Substitutions in a minibinder against a WGR domain-containing protein

The target is a WGR domain-containing protein from Dactylosporangium, possibly a single domain of it.

Target sequence: MTAQALGRLKDALVLVQGDVFASGLSFRLAVRSVGSFRGRPVYRVILEDGRFYGGQGALEGETEEDALAEVAEGVQDLFAEVLNIAWPDCAVHNRGLHMLCPAGSSPAWWCYFGEGHLVAPVGELSALNPS

Starting binder: MPEYFRFELRGRRYVVRLSPDYREAVRSMFEAVSRVIEEHPDASPEELARLKELRREIRRPMFDYIKNGVRTFSFRNAGVVVQ

This is the structural model for those sequences.
């Protein structure tokens, strides 16, 4: 993990933390080294109280878009397994929102109900202006 | 009868025997894919993207169950080849 990759992951967390707060949740999150693989530290999203889910997969942060998608999905997995919460929620359809990662585009929150619809770019749930 | 989840990376087949408990079965599929992603950091970006997409397909029924108590994953259709 390079310092630049870790920086991208921490920057991504700022955006995803905003989406958590916009959802009316008060959980605070961090990117921390938790465990190792082949002598290298493994980074994951954790709750600030120290709880984490080891099955979410390691964060890599190779690009800004990768970091954003990885952190957002890491929070989804953390909330699902540790808190039993399917986050985020589609207010219109009462379904979980899911990652849409088109090549060459920023990650977005997607609702799969019916034909499906875009809700907002990741990090922009608070904007109240989904595209 | 036991249910199985299958997927591949680089010609190597991974097989997971699924618990009869729905939540545990979905979790084990998810964790198996995550483990393979973590253990193959030198896989191509295309291979990793396909595994990450498979994991997203597993997350959907996990969320359906957590949110609404519904079982939207068919174990008889479990099994994916990813290259």
């Amino acid at each position: 993990m390079t310092a630049q990759a870790l920086g991208r992951l921490k920057d991504a967390l700022v955006l995803v933390q905003g989406d958590v707060f916009a959802s009316g949740l008060s959980f605070r999150l961090a990117v921390r080294s938790v465990g190792s693989f082949r002598g290298r530290p493994v980074y994951r999203v954790i709750l600030e109280d120290g709880r984490f889910y080891g099955g979410q997969g390691a964060l890599e942060g190779e690009t800004e878009e990768d970091a954003l998608a990885e952190v957002a999905e890491g929070v989804q997995d953390l909330f699902a397994e540790v808190l039993n919460i399917a986050w985020p929620d589609c207010a219109v359809h009462n379904r979980g929102l899911h990652m849409l990662c088109p090549a060459g585009s920023s990650p977005a929150w997607w609702c799969y109900f019916g034909e499906g619809h875009l809700v907002a770019p990741v990090g922009e749930l608070s904007a109240l202006n989904p595209s | 009868m036991p249910e199985y989840f299958r997927f591949e990376l680089r010609g190597r087949r991974y097989v997971v025997r699924l618990s009869p408990d729905y939540r545990e079965a979905v979790r084990s599929m998810f964790e198996a894919v995550s483990r393979v992603i973590e253990e193959h950091p030198d896989a191509s970006p295309e291979e990793l993207a396909r595994l990450k997409e498979l994991r997203r397909e597993i997350r959907r029924p996990m969320f359906d169950y957590i949110k609404n108590g519904v079982r939207t994953f068919s174990f008889r259709n479990a099994g994916v080849v990813v290259q």

None of these binders has been made or assayed, so every structure and every effect on binding is a prediction.

The first mutant combines p.Arg60Glu and p.Phe63Leu, and is predicted to be damaging. Both sites lie in the binder's second helix. Glu60 stays against target His98 and Tyr112, adding a hydrogen bond to the tyrosine. Leu63 keeps target Ala86 but loses the phenylalanine's reach to Gln76 and His98, while binder Arg56 stops resting against target Glu73 and Met99. This helix appears less well seated, though neither substitution can be blamed alone. The starting design remains the incumbent.

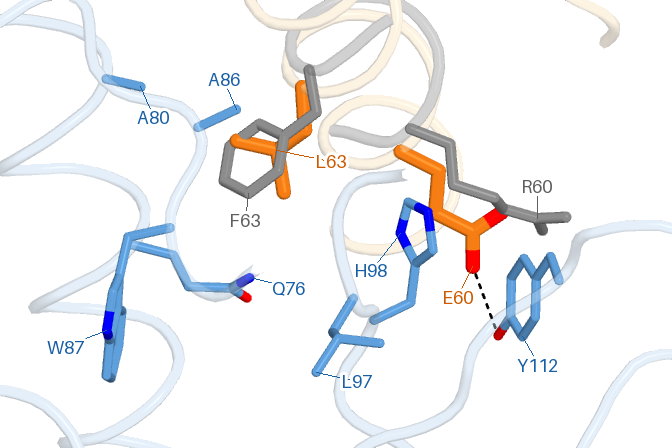
Binder p.Phe63Leu and p.Arg60Glu near target Ala86, His98 and Tyr112, with old side chains gray, new ones orange and target residues blue. These views use one predicted model apiece and draw its polar contacts as dashes; some don't hold up in repeat predictions, and the text doesn't count them.

Pairing p.Glu38Asp with p.Asn68His is predicted to be advantageous. In the first helix, the shorter Asp38 preserves the salt bridge to target Arg44, meets Gly57 and gains a hydrogen bond to the Ala58 backbone. In the second, His68 keeps the backbone hydrogen bond to target Asn94 and now also lies against that residue. Both seem to fit their target loops more closely, and this mutant becomes the incumbent.

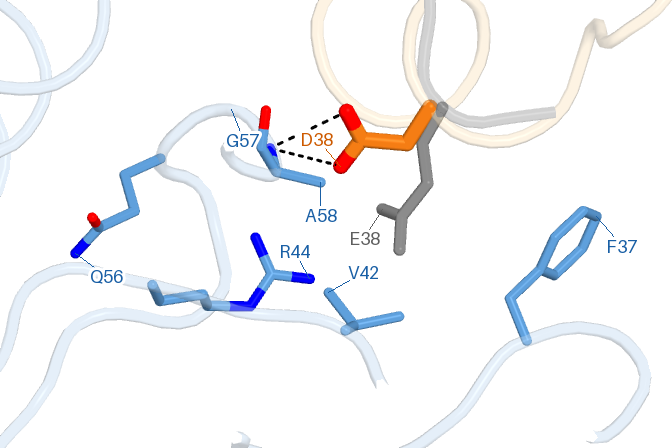
Binder p.Glu38Asp beside target Arg44, Gly57 and Ala58.

Together, p.Tyr4Arg, p.Ser34Thr and p.Arg60Gly are predicted to be tolerated, with no net change. Binder position 4, on a strand, has no lasting target contact either way. Thr34 loses the serine's hydrogen bond to the target Gly55 backbone, and Gly60 gives up Tyr112 and only grazes His98. Those contacts look dispensable. The incumbent stays.

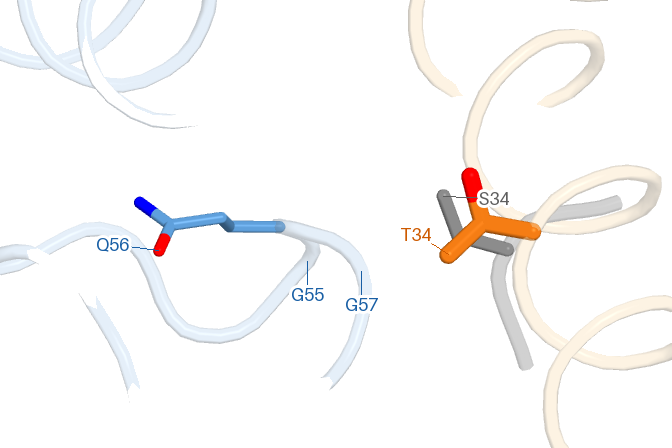
Binder p.Ser34Thr beside target Gly55, Gln56 and Gly57.

The predicted effect of p.Arg23Val with p.Arg60Lys is neutral. Valine at position 23, in the first helix, cannot make the arginine's hydrogen bonds to target Asn84 and the Ala80 backbone, yet they are hardly missed. Lys60, still long and positive, lies against target His98 and Tyr112 as before. Neither substitution is kept.

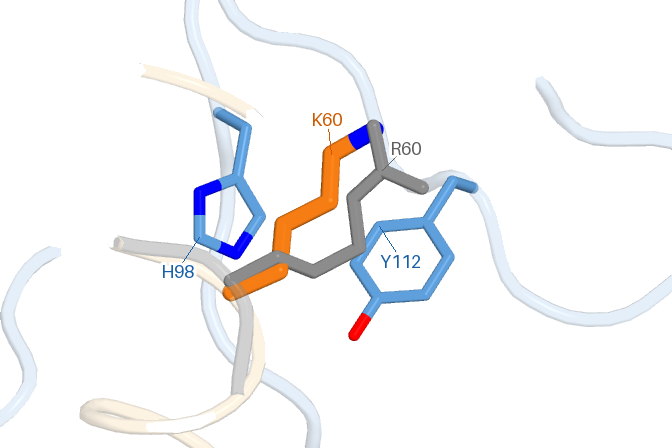
Binder p.Arg60Lys with target His98 and Tyr112.

With p.Arg27Tyr and p.Lys67Thr, the prediction is severely damaging. In the first helix, Tyr27 still touches target Glu81 and hydrogen-bonds to the Ala80 backbone, but the salt bridge to Glu81 is gone. In the second, Lys67 reaches target Asp89 with its charge and lines Ala86, Asn94 and Arg95 with its long chain; threonine can do little of this. Leaving these target acids without partners is a likely cause, and the mutant is dropped.

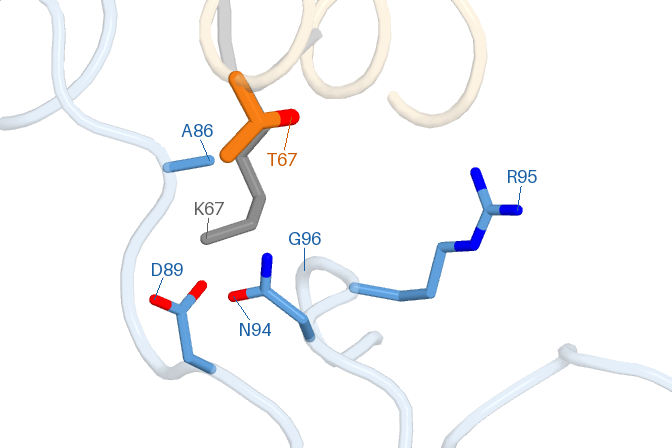
Binder p.Lys67Thr among target Ala86, Asp89, Asn94 and Arg95.

The mutant carrying p.Glu31Ser and p.Arg59His is predicted to be highly damaging. Ser31, in the first helix, loses the glutamate's hydrogen bond and packing with target Tyr53. Arg59, in the second, forms salt bridges to Glu73 and Asp77 on a target helix, whereas His59 shifts to hydrogen bonds with Asp77 and Glu81. A shorter, mostly neutral histidine probably serves this acidic surface poorly, although Ser31 may share the cost. The incumbent holds.

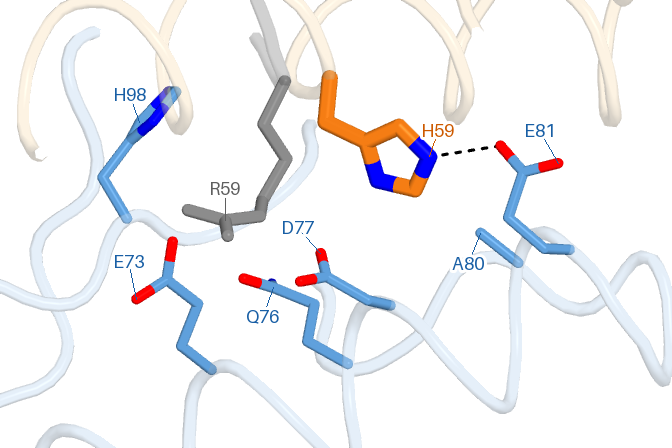
Binder p.Arg59His facing target Glu73, Asp77 and Glu81.

Next come p.Asp38Asn and p.Arg60Gly, a pair predicted to be damaging. Asn38 has the aspartate's shape without its charge, and loses both the salt bridge to target Arg44 and the hydrogen bond to the Ala58 backbone. Gly60 again only skims target His98. Since that glycine was tolerated in an earlier combination, suspicion falls mainly on position 38. Both are discarded.

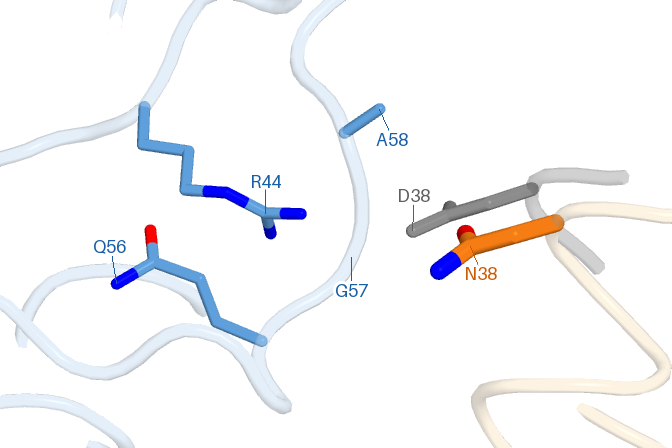
Binder p.Asp38Asn near target Arg44 and Ala58.

The combination of p.Ser34Thr, p.Pro61Lys and p.Arg71Ile is predicted to be advantageous. Thr34 again exchanges the hydrogen bond to target Gly55 for a glancing touch, and neither binder position 61 nor loop position 71 engages the target persistently, before or after. Elsewhere, binder Phe30 gains contact with target Tyr53, and binder Phe63 with target Trp87. The substituted residues' own contacts do not explain the gain; removing a proline may steady the second helix, but that is conjecture. This mutant is the new incumbent.

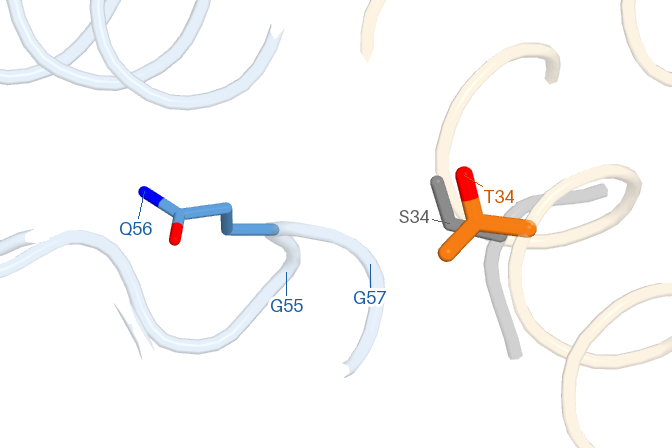
Binder p.Ser34Thr alongside target Gly55, Gln56 and Gly57.

Introducing p.Arg27Ile and p.Ile66Ala is predicted to be very damaging. Ile27 touches target Glu81 but cannot pair with its charge. In the second helix, Ile66 covers target Ala80, Asn84 and Ala86, which the small alanine scarcely reaches. Binder Arg23 picks up a salt bridge to target Glu81, apparently without making up for the combined losses, and the incumbent is retained.

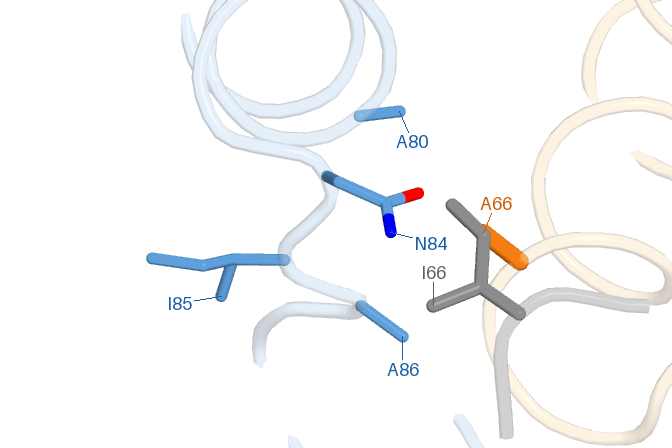
Binder p.Ile66Ala over target Ala80, Asn84 and Ala86.

For p.Glu53Gln with p.His68Ser, the predicted binding is essentially unchanged. Binder Glu53, in the second helix, only brushes target Tyr112, and the glutamine has no regular partner. Ser68 lets go of target Asn94 altogether. The histidine thus looks inessential, hinting that Asp38 mattered more when the two arrived together. The incumbent continues with His68.

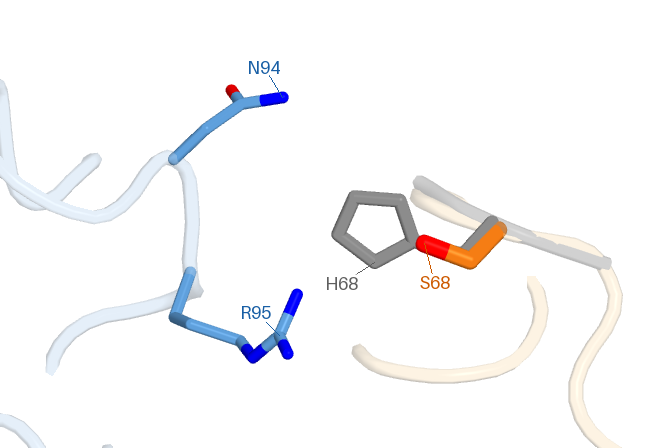
Binder p.His68Ser next to target Asn94 and Arg95.

Substituting p.Arg59Gln and p.Lys67Val together is predicted to be severely damaging. The salt bridges from these positions to target Glu73, Asp77 and Asp89 vanish, and the binder is modelled in a different place, with Gln59 near target Leu15, Gly18, Gly123 and Ser126. The move suggests that these positive charges help to specify the original site. The mutant is set aside.

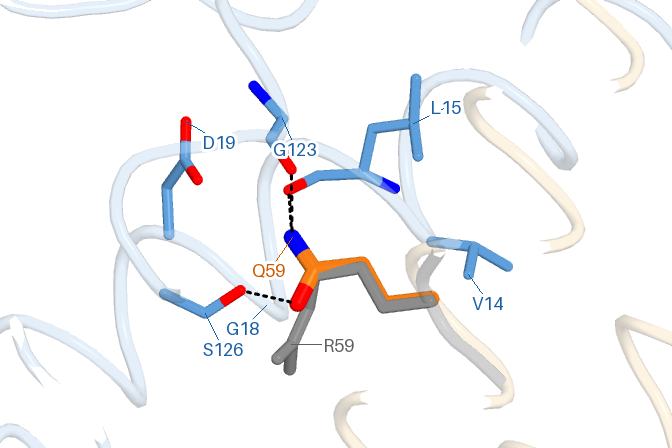
Binder p.Arg59Gln near target Leu15, Gly18, Gly123 and Ser126, with the old binder laid onto the new pose.

A mutant with p.Phe30Tyr, p.Glu31Lys and p.Phe63Lys is predicted to be strongly damaging. No reliable binding arrangement emerges, so only the old contacts can guide us. In the incumbent, Phe30 lies against target Tyr53 and Asp77, Glu31 hydrogen-bonds to that tyrosine, and Phe63 sits among target Gln76, Ala86, Trp87 and His98. Burying a lysine in that last, partly nonpolar patch could be costly, as could the added hydroxyl at 30 or the reversed charge at 31. None is carried forward.

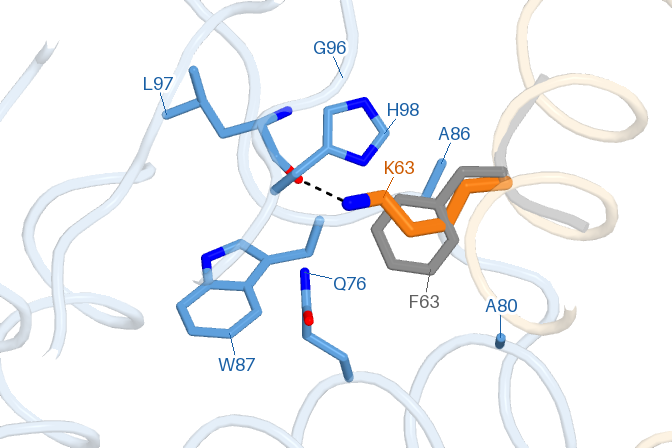
Binder p.Phe63Lys with target Gln76, Ala86, Trp87 and His98.

The double methionine mutant, p.Phe63Met with p.Ile66Met, is predicted to be tolerated. Met63 retains target Ala86 and Trp87 while losing Gln76 and His98, and Met66 keeps the isoleucine's partners and adds target Ile85. Flexible hydrophobic side chains seem adequate here, even without a ring. With no gain, the incumbent stands.

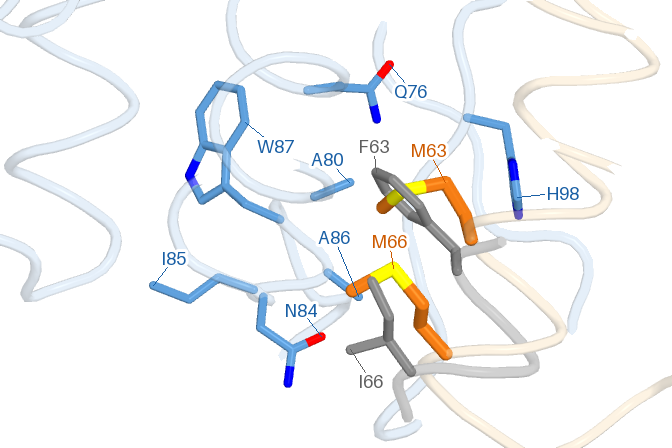
Binder p.Phe63Met and p.Ile66Met against target Ala80, Ile85, Ala86 and Trp87.

Combining p.Arg27Val, p.Arg60Pro and p.Ile66Leu is predicted to be highly damaging. Val27 forfeits the salt bridge to target Glu81. Pro60 keeps target His98 but loses Tyr112, and proline may also distort the helix. Leu66 preserves the isoleucine's contacts, making the other substitutions the likelier causes. The incumbent is unchanged.

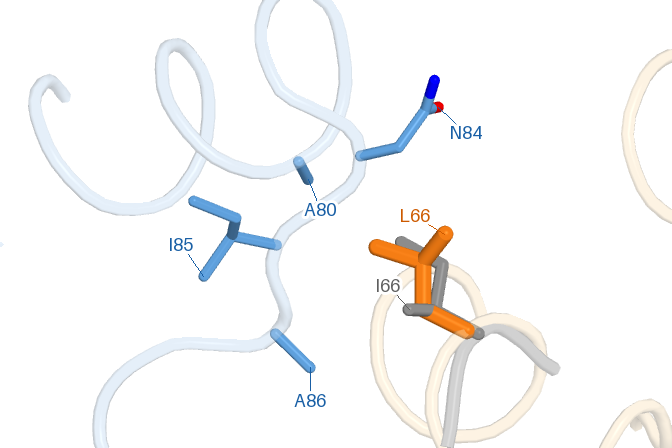
Binder p.Ile66Leu near target Ala80, Asn84 and Ala86.

The conservative pair p.Glu53Asp and p.Arg60Lys is predicted to make little difference. Asp53 loses only a marginal contact with target Tyr112. Lys60 still rests against target His98 and Tyr112, though without the incumbent's hydrogen bond to the latter, which appears to count for little. Neither is adopted.

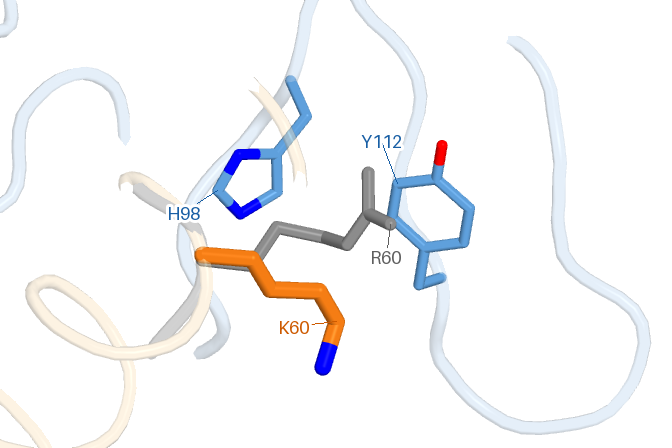
Binder p.Arg60Lys beside target His98 and Tyr112.

When p.Asp38Gln accompanies p.Arg56Tyr, the predicted effect is damaging. Gln38 trades the hydrogen bond to the target Ala58 backbone for contact with Phe37. In the second helix, Tyr56 turns to target Leu100, abandoning the arginine's salt bridge to Glu73 and its contact with Met99. The new packing seems poor compensation for those polar links, so the incumbent remains.

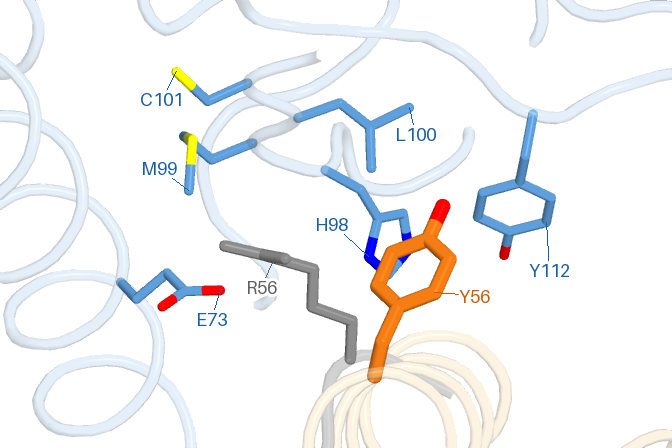
Binder p.Arg56Tyr near target Glu73, Met99 and Leu100.

Taken together, p.Arg23Lys, p.Phe30Val and p.Arg56Lys are predicted to be severely damaging. The complex is too uncertain to assign new contacts. Both lysines conserve charge, and Arg23 has already proved replaceable in the models, so a plausible cause is that valine cannot fill the ring's place against target Tyr53 and Asp77. Lys56 may also fail to reproduce the arginine's fit with target Glu73 and Met99. The mutant is not kept.

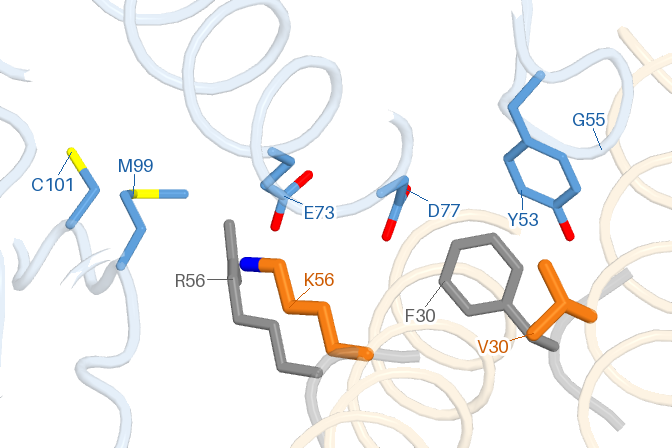
Binder p.Arg56Lys and p.Phe30Val with target Tyr53, Glu73, Asp77 and Met99.

Placing leucines through p.Phe63Leu and p.Ile66Leu is predicted to be tolerated. Leu63 holds target Gln76, Ala86 and His98 but loses Trp87, while Leu66 keeps Ala80 and Asn84 but loses Ala86. Leucine can apparently serve at 63, which shifts suspicion in the first mutant toward binder Glu60 or that particular pairing. The incumbent stays.

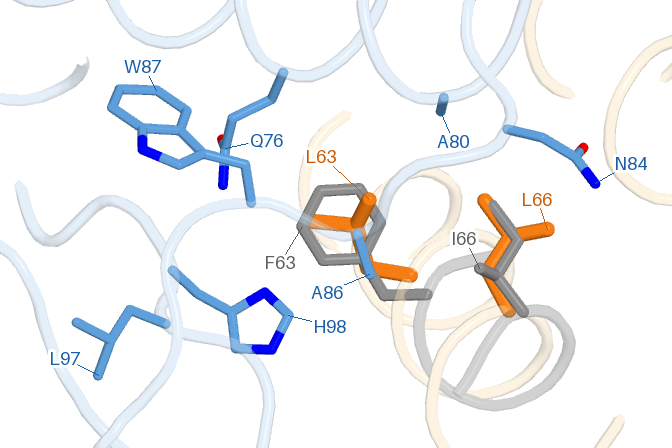
Binder p.Phe63Leu and p.Ile66Leu among target Gln76, Ala80, Asn84, Ala86 and His98.

The best design overall carries p.Ser34Thr, p.Glu38Asp, p.Pro61Lys, p.Asn68His and p.Arg71Ile. It is predicted to bind better than the start, through a confidently modelled interface.

Final binder: MPEYFRFELRGRRYVVRLSPDYREAVRSMFEAVTRVIDEHPDASPEELARLKELRREIRRKMFDYIKHGVITFSFRNAGVVVQ

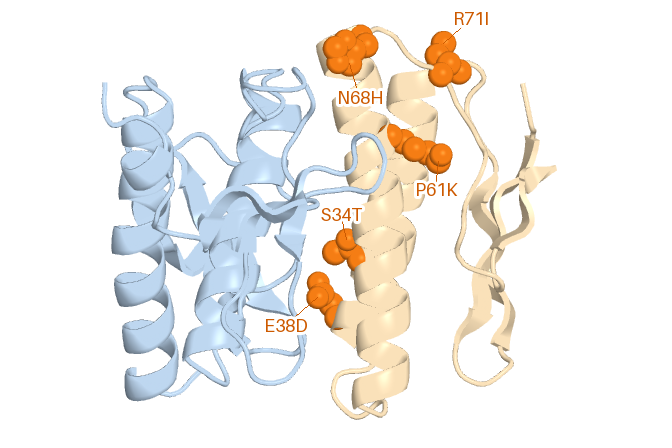
The whole final complex, with the target pale blue, the binder pale orange and side chains that differ from the start as orange spheres.

Because substitutions always came in groups, each position's role is inferred. The predictions favor long, positive binder side chains facing the target's acids: Arg27 at Glu81, Arg56 at Glu73, Arg59 at Glu73 and Asp77, and Lys67 at Asp89. Every mutant replacing one of these fares worse. They also favor binder Phe30 and Glu31 against target Tyr53, and a short acid, Asp38, at the target Ala58 backbone. Around target Ala86, the binder needs sizeable hydrophobic residues: phenylalanine, methionine or leucine at 63, and isoleucine, methionine or leucine at 66.

Binder positions 23, 34, 53 and 68 appear forgiving, and 60 accepts lysine or even glycine. The models argue against neutralizing the salt bridges, putting an amide at 38, shrinking 30 or 66, placing a charge at 63, or using glutamate or proline at 60.